# Side-chain changes in a helical minibinder against Csa5

The site considered here, on the type I-A CRISPR-associated protein Csa5 from a Candidatus Bathyarchaeota archaeon, poses a problem of mixed chemistry. Its helices present leucines and other nonpolar groups beside a cluster of glutamates and several arginines, so a binder has to cover greasy surface while accommodating charges of both signs.

Target sequence: MSKLYDLFSNPAVESFGRALRYALMTCEDYASLIELEYVETPVEFAESLKKFIRRYDACARRYERETGQRSYRPNEAELDELVRLTEEYKVRTVCSALIAHALVRPAKEE

Starting binder, 82 residues with three helices: MSREEELERLKEEVRRAEAEYNRAIAEHVREGGSEASDRRLERAQRRLVRAVRRYRRANGGRMPRELYRERREALLRLREAL

Folding the sequences together gives this model.
């Protein structure tokens, strides 16, 4: 049984993984912001998450203009849960779960 | 070893670590996870962080834009393969 598999059903992981997947597919510059792979502490994770969200907002605004649909964005409670998870699990486990979730194609959304 | 040669060596180590991490992620996704796949991810992620820090230390704190572009392209290819 994988620790990453345990995180897969967490709503905050799913929500952020969806946002990350979207950024990877729609914004080339956004891929350079996947600094989450380089962080080791909950403090570093929280700071990296803030930077990602700020940069993601610019990409999301372009998406909304081009398609007329709202982009995905985790709410504040989901972002807080992600930080809390890095205190319960190892930071690398949370980061890997987010990346793994971004790579999996949800049947309902594709 | 010249400064240019050192940076290229460190950059190549980042590439190798990223490839290993991508493979470990793919194995985890395809197999539904296992303790073995978790350990491979842990080793690969630690290697990647170490390689990135070494490169940044040698390059004034910066990563080259080409590595970010390569990383994004690799992730997109991996997603299509999964």
């Amino acid at each position: 049984m994988s620790k990453l598999y345990d995180l897969f059903s967490n709503p905050a992981v799913e929500s952020f993984g969806r946002a990350l997947r979207y950024a990877l597919m729609t914004c080339e510059d956004y891929a350079s912001l996947i600094e989450l792979e380089y962080v080791e502490t909950p403090v570093e994770f929280a700071e990296s998450l803030k930077k990602f969200i700020r940069r993601y907002d610019a990409c999301a605004r372009r998406y909304e203009r081009e398609t007329g649909q709202r982009s995905y964005r985790p709410n504040e409670a989901e972002l807080d849960e992600l930080v809390r998870l890095t205190e319960e699990y190892k930071v690398r486990t949370v980061c890997s779960a987010l990346i793994a979730h971004a790579l999996v194609r949800p049947a309902k959304e594709e | 070893m010249s400064r240019e040669e050192e940076l290229e060596r460190l950059k190549e180590e980042v590439r190798r670590a990223e490839a290993e991490y991508n493979r470990a992620i793919a194995e985890h996704v395809r197999e539904g996870g296992s303790e073995a796949s978790d350990r491979r991810l842990e080793r690969a992620q630690r290697r990647l962080v170490r390689a990135v820090r070494r490169y940044r230390r040698a390059n004034g704190g910066r990563m080259p834009r080409e590595l970010y572009r390569e990383r994004r392209e690799a992730l997109l290819r991996l997603r299509e393969a999964l």

All structures and outcomes come from computational assessment of predicted interfaces, and none is measured. Each candidate is made from the running best, initially the starting binder, and compared with it. Csa5 residues are always introduced by the word "target"; all others belong to the binder.

## 1. E42F and R56I

With E42F and R56I, both in helix 2, the candidate ranks far worse. In the starting binder, E42 lies against target R92 and R56 forms a salt bridge with target E35. Each change removes a charge complementary to its neighbour, which may explain the result, but the candidate cannot be placed reliably and its new contacts are unknown.

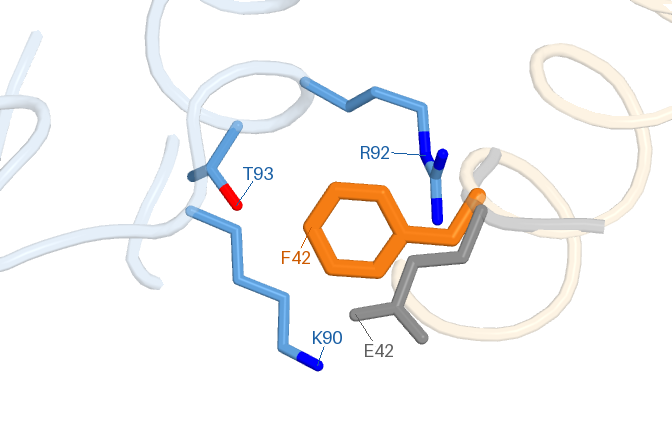
E42F near target K90, R92 and T93, with the old side chain gray, the new one orange and target residues blue. Throughout, dashed lines are the polar contacts of just the one model drawn; the description keeps to bonds found in a majority of the models.

## 2. E35V and R56Y

Changing the binder's own E35 to valine (E35V), together with R56Y, gives a candidate that ranks worse. Position 35 goes from grazing target M1 to having no steady contact. Y56 gives up the salt bridge to target E35 and only brushes target Y38. The lost charge pair is a plausible cause, although the two changes are not separated.

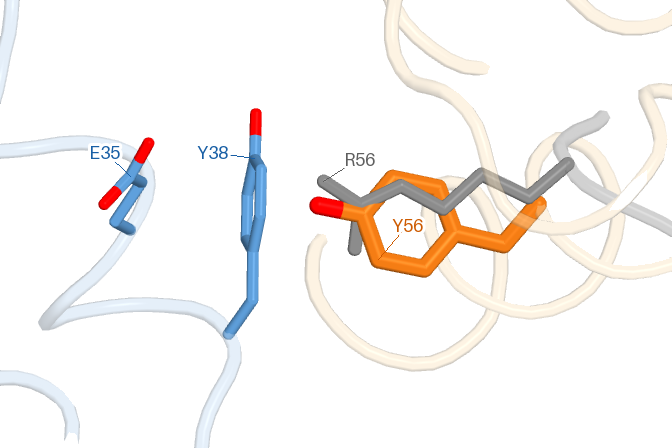
R56Y beside target E35 and Y38.

## 3. R79H

R79H, in helix 3, ranks better. The arginine holds a positive charge close to target R21, and the mostly neutral histidine probably relieves that repulsion. H79 still rests against target R21 and L103, while its hydrogen bond moves from the backbone of target A102 to that of target L103. Next door, the backbone of E80 gains a hydrogen bond to target R105. The change is carried forward.

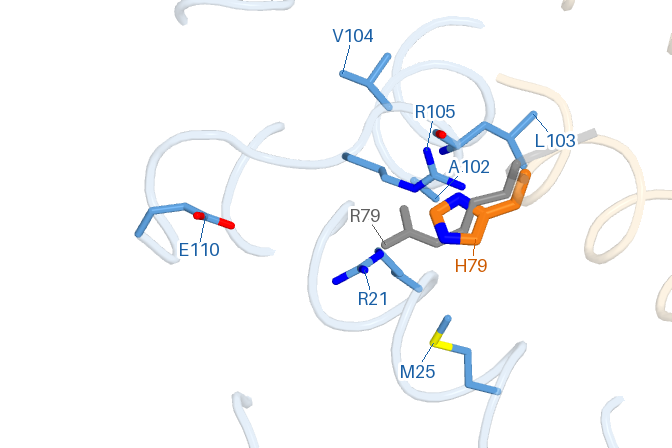
R79H among target R21, M25, A102, L103 and R105.

## 4. R71Q and L78E

The helix 3 pair R71Q and L78E ranks far worse. In the running best, R71 touches target I34 and pairs with target E37, while L78 lies against target L103. No dependable arrangement emerges for the candidate. A carboxylate facing leucine is likely to be costly, though this comparison cannot distinguish that from the loss of the salt bridge.

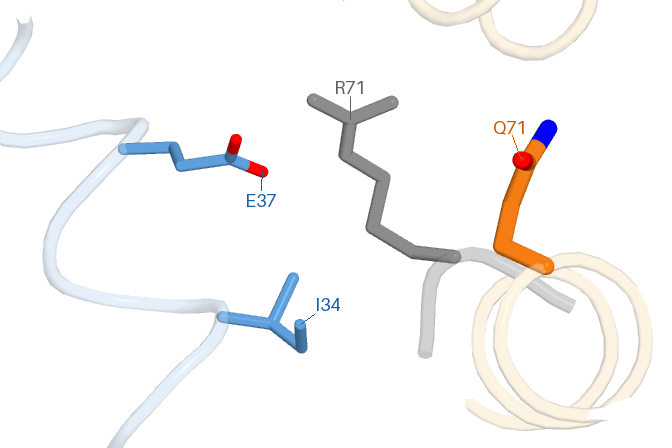
R71Q, laid onto the earlier design's pose, with target I34 and E37.

## 5. R56H

On its own, R56H ranks far worse, and the binder's placement becomes uncertain. Histidine is shorter than arginine and usually uncharged, so it probably cannot maintain the salt bridge to target E35. Here the decline can be assigned to position 56, even though the mechanism remains an inference.

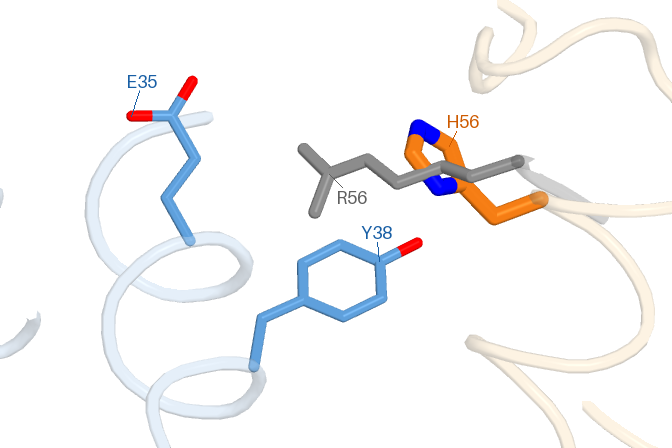
R56H next to target E35 and Y38.

## 6. Q45T

The candidate carrying Q45T, in helix 2, ranks worse. Q45 hydrogen-bonds to the backbone of target E37 and leans on target R92, whereas T45 keeps only the latter contact. The short, branched threonine appears unable to reach a polar partner. Elsewhere, D38 loses its hydrogen bond to the backbone of target K3.

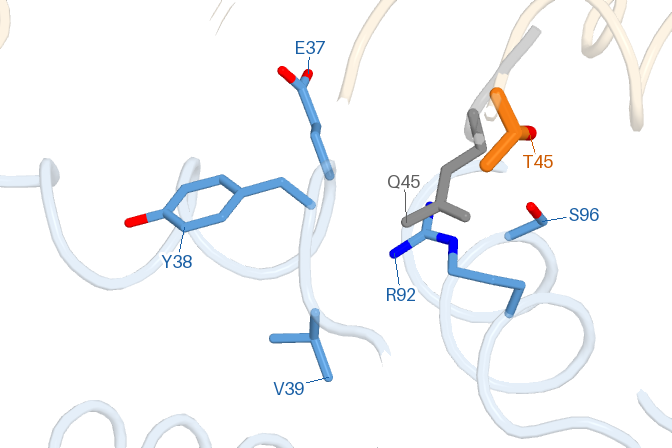
Q45T with target E37, Y38, V39, R92 and S96.

## 7. R46V and H79N

Together, R46V and H79N rank worse. V46 stays against target R92 without the like charge of arginine, which would be expected to help. N79 hydrogen-bonds to target R21 and keeps its contacts with target L103, but lacks the ring that lies against target R21. L76 also leaves target M25, and E80 loses its backbone bond to target R105. Looser seating of helix 3 may therefore outweigh any relief at position 46.

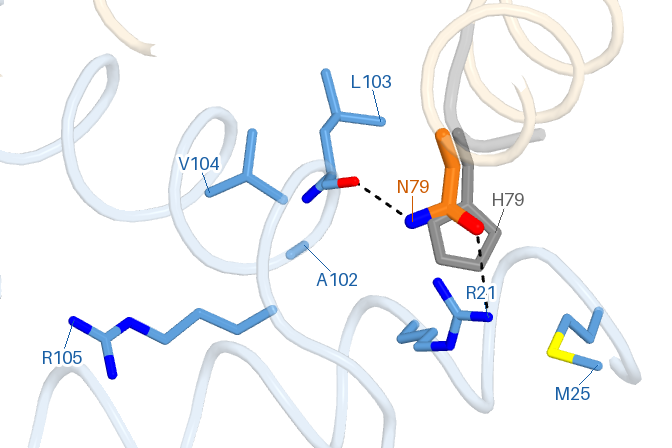
H79N among target R21, M25, L103 and R105.

## 8. Q45N and R71Q

Combining Q45N with R71Q produces a candidate that ranks better. N45 exchanges the bond to the backbone of target E37 for hydrogen bonds to target R92 and S96. Q71 stays against target I34 and replaces the salt bridge to target E37 with close contact and a hydrogen bond. R46 also ceases to sit near the like charge of target R92.

Neutral amides seem to suit this mixed surface, since they both donate and accept hydrogen bonds, but neither change can take sole credit. Both are carried forward. The result also points toward L78E as the likelier problem in candidate 4.

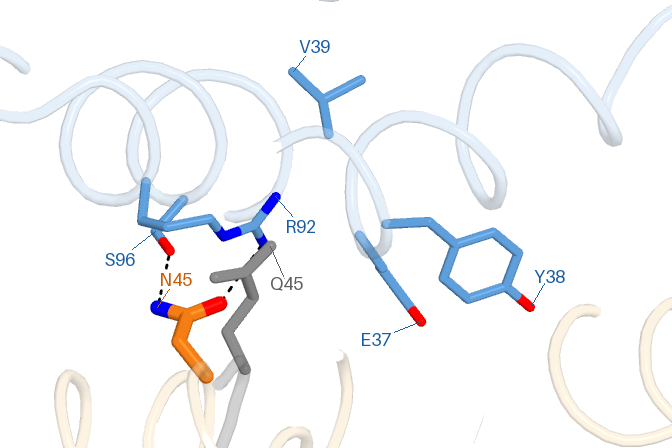
Q45N with target E37, Y38, V39, R92 and S96.

## 9. R53L and L82Y

R53L with L82Y ranks far worse and yields no trustworthy model of the complex. In the running best, R53 in helix 2 forms a salt bridge with target E40, while the terminal L82 only skims target L103. Leucine cannot supply that charge pair, making R53L the more obvious suspect, although the bulkier tyrosine may contribute.

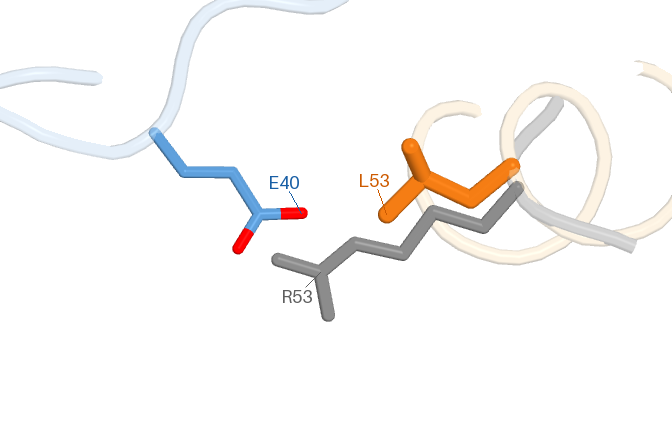
R53L, laid onto the earlier design's pose, with target E40.

## 10. G32E and L48M

With G32E and L48M, the candidate ranks better. In the loop after helix 1, G32 hardly reaches target Y5, whereas E32 rests against it. In helix 2, L48 contacts target E37, and the longer, flexible methionine extends to target Y38 as well. E80 also gains a salt bridge to target R105. Fuller coverage of the tyrosines may underlie the gain, though the contributions are unresolved. Both changes enter the running best.

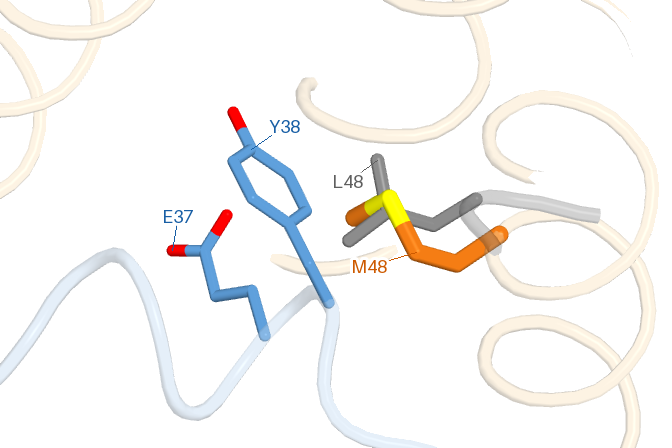
L48M beside target E37 and Y38.

## 11. H28N

H28N, in helix 1, ranks worse. H28 hydrogen-bonds to target S2 and sits against target L4, while the smaller asparagine makes only glancing contact with target L4 and Y5. Losing the histidine's interactions probably matters. Farther away, the bond from N45 to target S96 and the salt bridge from E80 to target R105 also disappear.

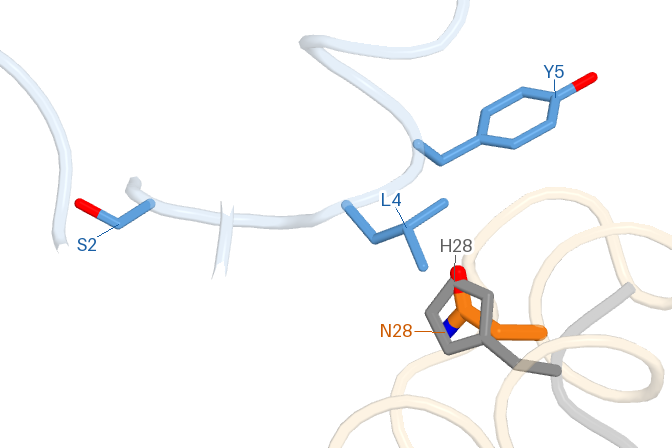
H28N near target S2, L4 and Y5.

## 12. R56A and R72K

The candidate with R56A and R72K ranks far worse, and its position on the target is unresolved. R72, in helix 3, hydrogen-bonds to the backbone of target L24 and lies against target Y30. Lysine keeps the charge but may lack the reach and flat guanidinium group those contacts use. By now R56 only brushes target Y38 and E44, so its contacts suggest little reason for a large effect.

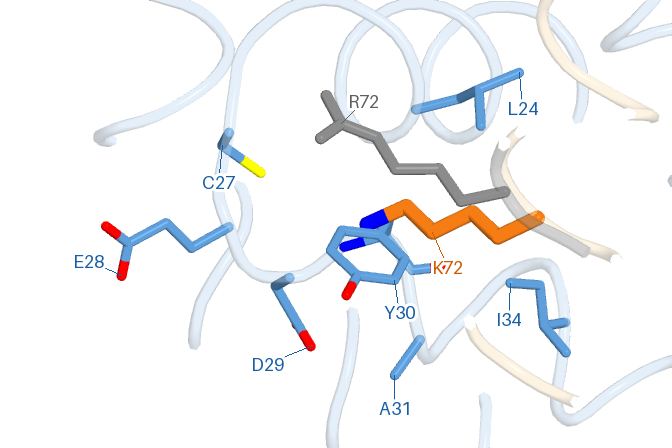
R72K, laid onto the earlier design's pose, with target L24, C27, Y30 and their neighbours.

## 13. R56M and L78I

Pairing R56M with L78I also ranks far worse, again without a reliable placement. Isoleucine branches nearer the backbone than leucine and may fit differently against target L103. Methionine removes the charge from a residue with only marginal target contact. The earlier contacts do not explain the size of the decline.

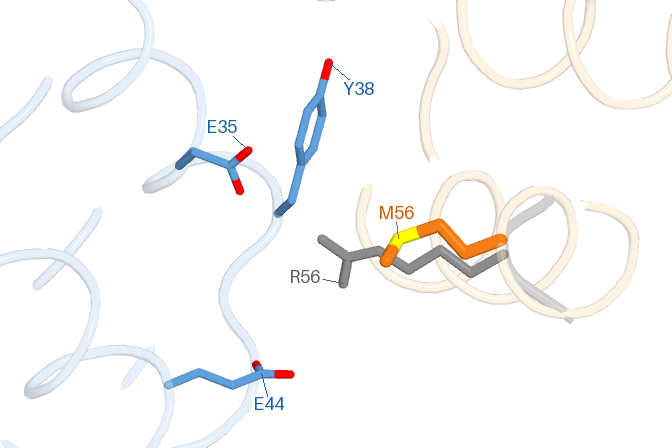
R56M, laid onto the earlier design's pose, with target E35, Y38 and E44.

## 14. N45H and L78I

N45H and L78I together rank far worse. H45 keeps the hydrogen bond to target S96 and still touches target R92, but trades its bond to that arginine for one to the backbone of target E37. I78 remains against target L103. Elsewhere, Y21 leaves target I99, and target R92 gains both a salt bridge from E42 and a nearby like charge from R46. These mixed shifts do not clearly account for so large a drop.

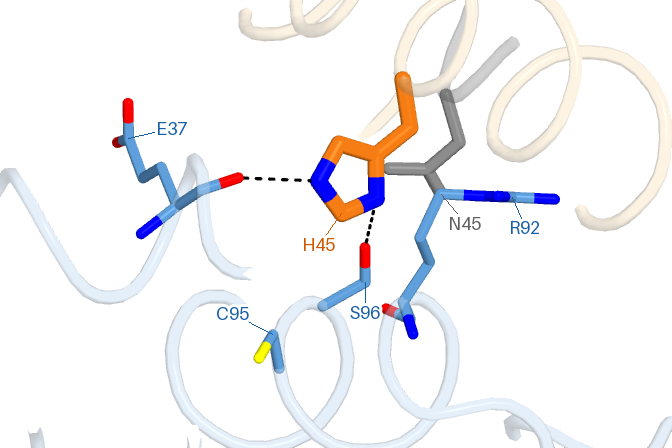
N45H with target E37, R92, C95 and S96.

## 15. R53N and E80Q

Introducing R53N and E80Q makes the design rank worse. R53 pairs with target E40, and E80 engages target R105 through a salt bridge and a backbone hydrogen bond. Each amide retains only faint contact with the former partner. Complementary charge appears useful at one or both of these sites.

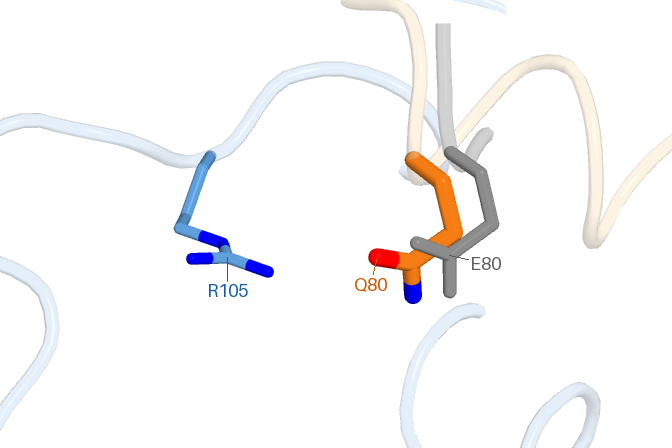
E80Q beside target R105.

## 16. Y21Q and R72E

The combination of Y21Q and R72E ranks far worse, leaving no credible bound arrangement. Y21, in helix 1, lies against target E37 and I99 and hydrogen-bonds to target S96, a combination glutamine is unlikely to reproduce. Glutamate at position 72 cannot donate the arginine's hydrogen bond to the backbone of target L24. Either loss could be responsible.

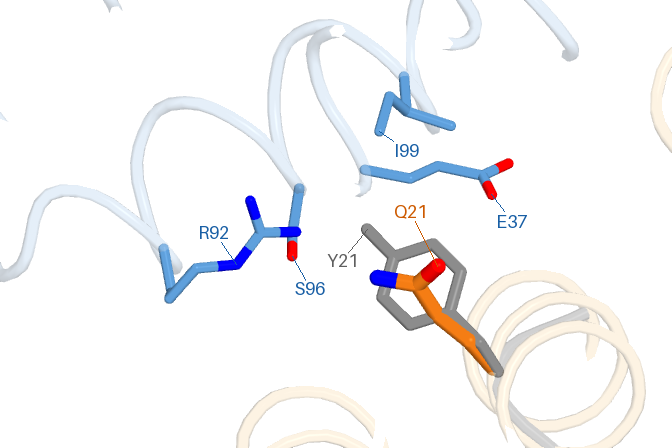
Y21Q, laid onto the earlier design's pose, with target E37, R92, S96 and I99.

## 17. L78K

L78K alone ranks far worse, and the complex cannot be modelled with confidence. It puts a charged side chain where leucine meets the nonpolar target L103. Since the candidates containing glutamate or isoleucine here also rank far worse, the position may depend on leucine's shape as well as its hydrophobicity, although only lysine is tested singly.

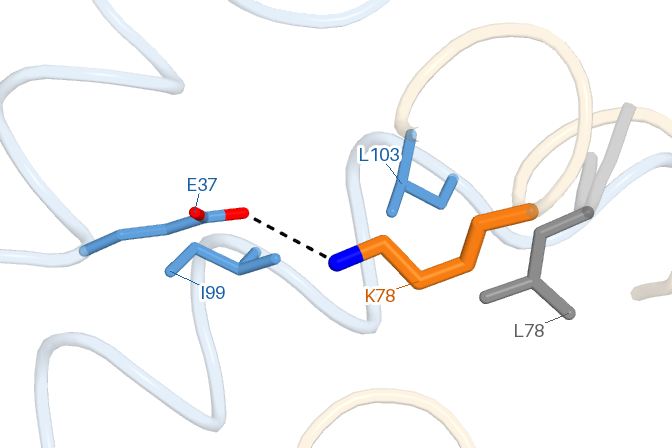
L78K near target E37, I99 and L103.

## 18. L41F

The helix 2 change L41F ranks worse. Leucine scarcely meets target L4 and S96, while phenylalanine presses against both. However, N45 loses its hydrogen bond to target S96 and its packing against target R92, and E18 loses a hydrogen bond to target Y38. The ring seems to gain contact by disturbing neighbouring interactions.

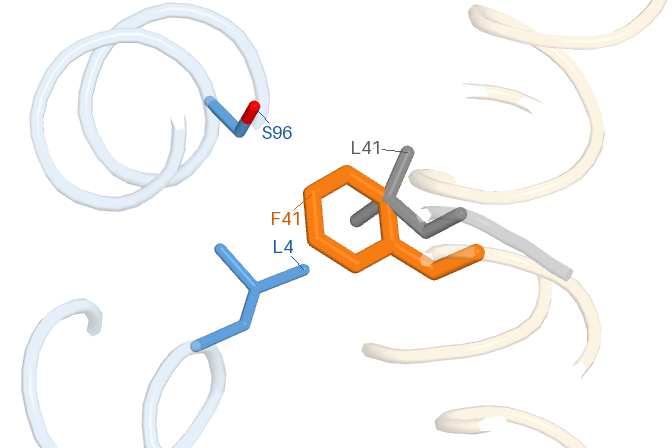
L41F beside target L4 and S96.

## 19. H28F

With H28F, the candidate ranks worse. Phenylalanine contacts target L4, Y5 and F8 but cannot make the histidine's hydrogen bond to target S2, and M48 loses contact with target Y38. H28N forfeits the same bond, suggesting that it is worth more than added nonpolar contact here.

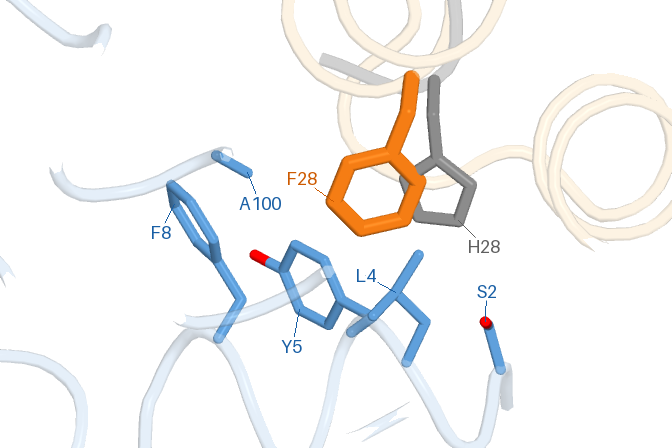
H28F among target S2, L4, Y5, F8 and A100.

## The final design

The overall best is candidate 10, which carries G32E, Q45N, L48M, R71Q and R79H. It ranks far better than the starting binder, and its interface is predicted with confidence.

Final sequence: MSREEELERLKEEVRRAEAEYNRAIAEHVREEGSEASDRRLERANRRMVRAVRRYRRANGGRMPRELYREQREALLRLHEAL

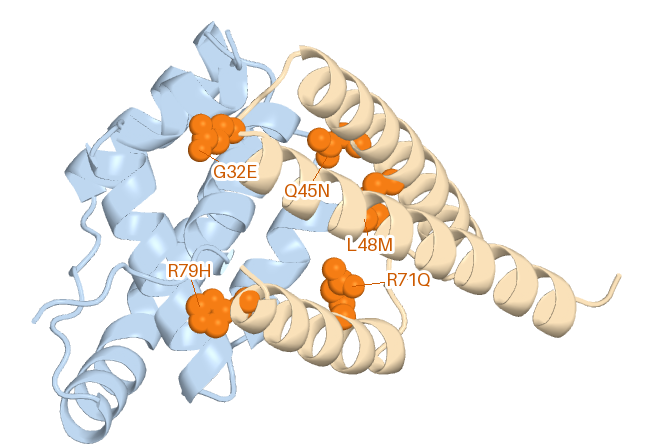
The whole final complex, with the target pale blue, the binder pale orange and side chains that differ from the start as orange spheres.

## What this target wants from a binder

Along helix 3, the predictions favor a nonpolar face, with L75, L76 and L78 covering target L24, M25, L33 and L103. Of these, only position 78 is varied, and leucine is preferred. Around that face, the favored design has R72 reaching the backbone of target L24, histidine at position 79 beside target R21, and E80 paired with target R105.

On the other helices, the predictions favor side chains that combine close fit with hydrogen bonding: Y21 at target I99 and S96, H28 at target L4 and S2, and N45 at target R92 and S96. N45 is supported jointly with Q71 at target E37, as is M48 at target Y38 with E32 at target Y5. Near the acidic cluster, R53 pairs with target E40. Every candidate replacing R56 ranks worse or far worse, although its final contacts do not show why.

The predictions argue against charge at position 78, arginine facing target R21, and stripping away the salt bridges to target E40 and R105. They also disfavor phenylalanine at positions 28 and 41, where extra contact comes with the loss of hydrogen bonds.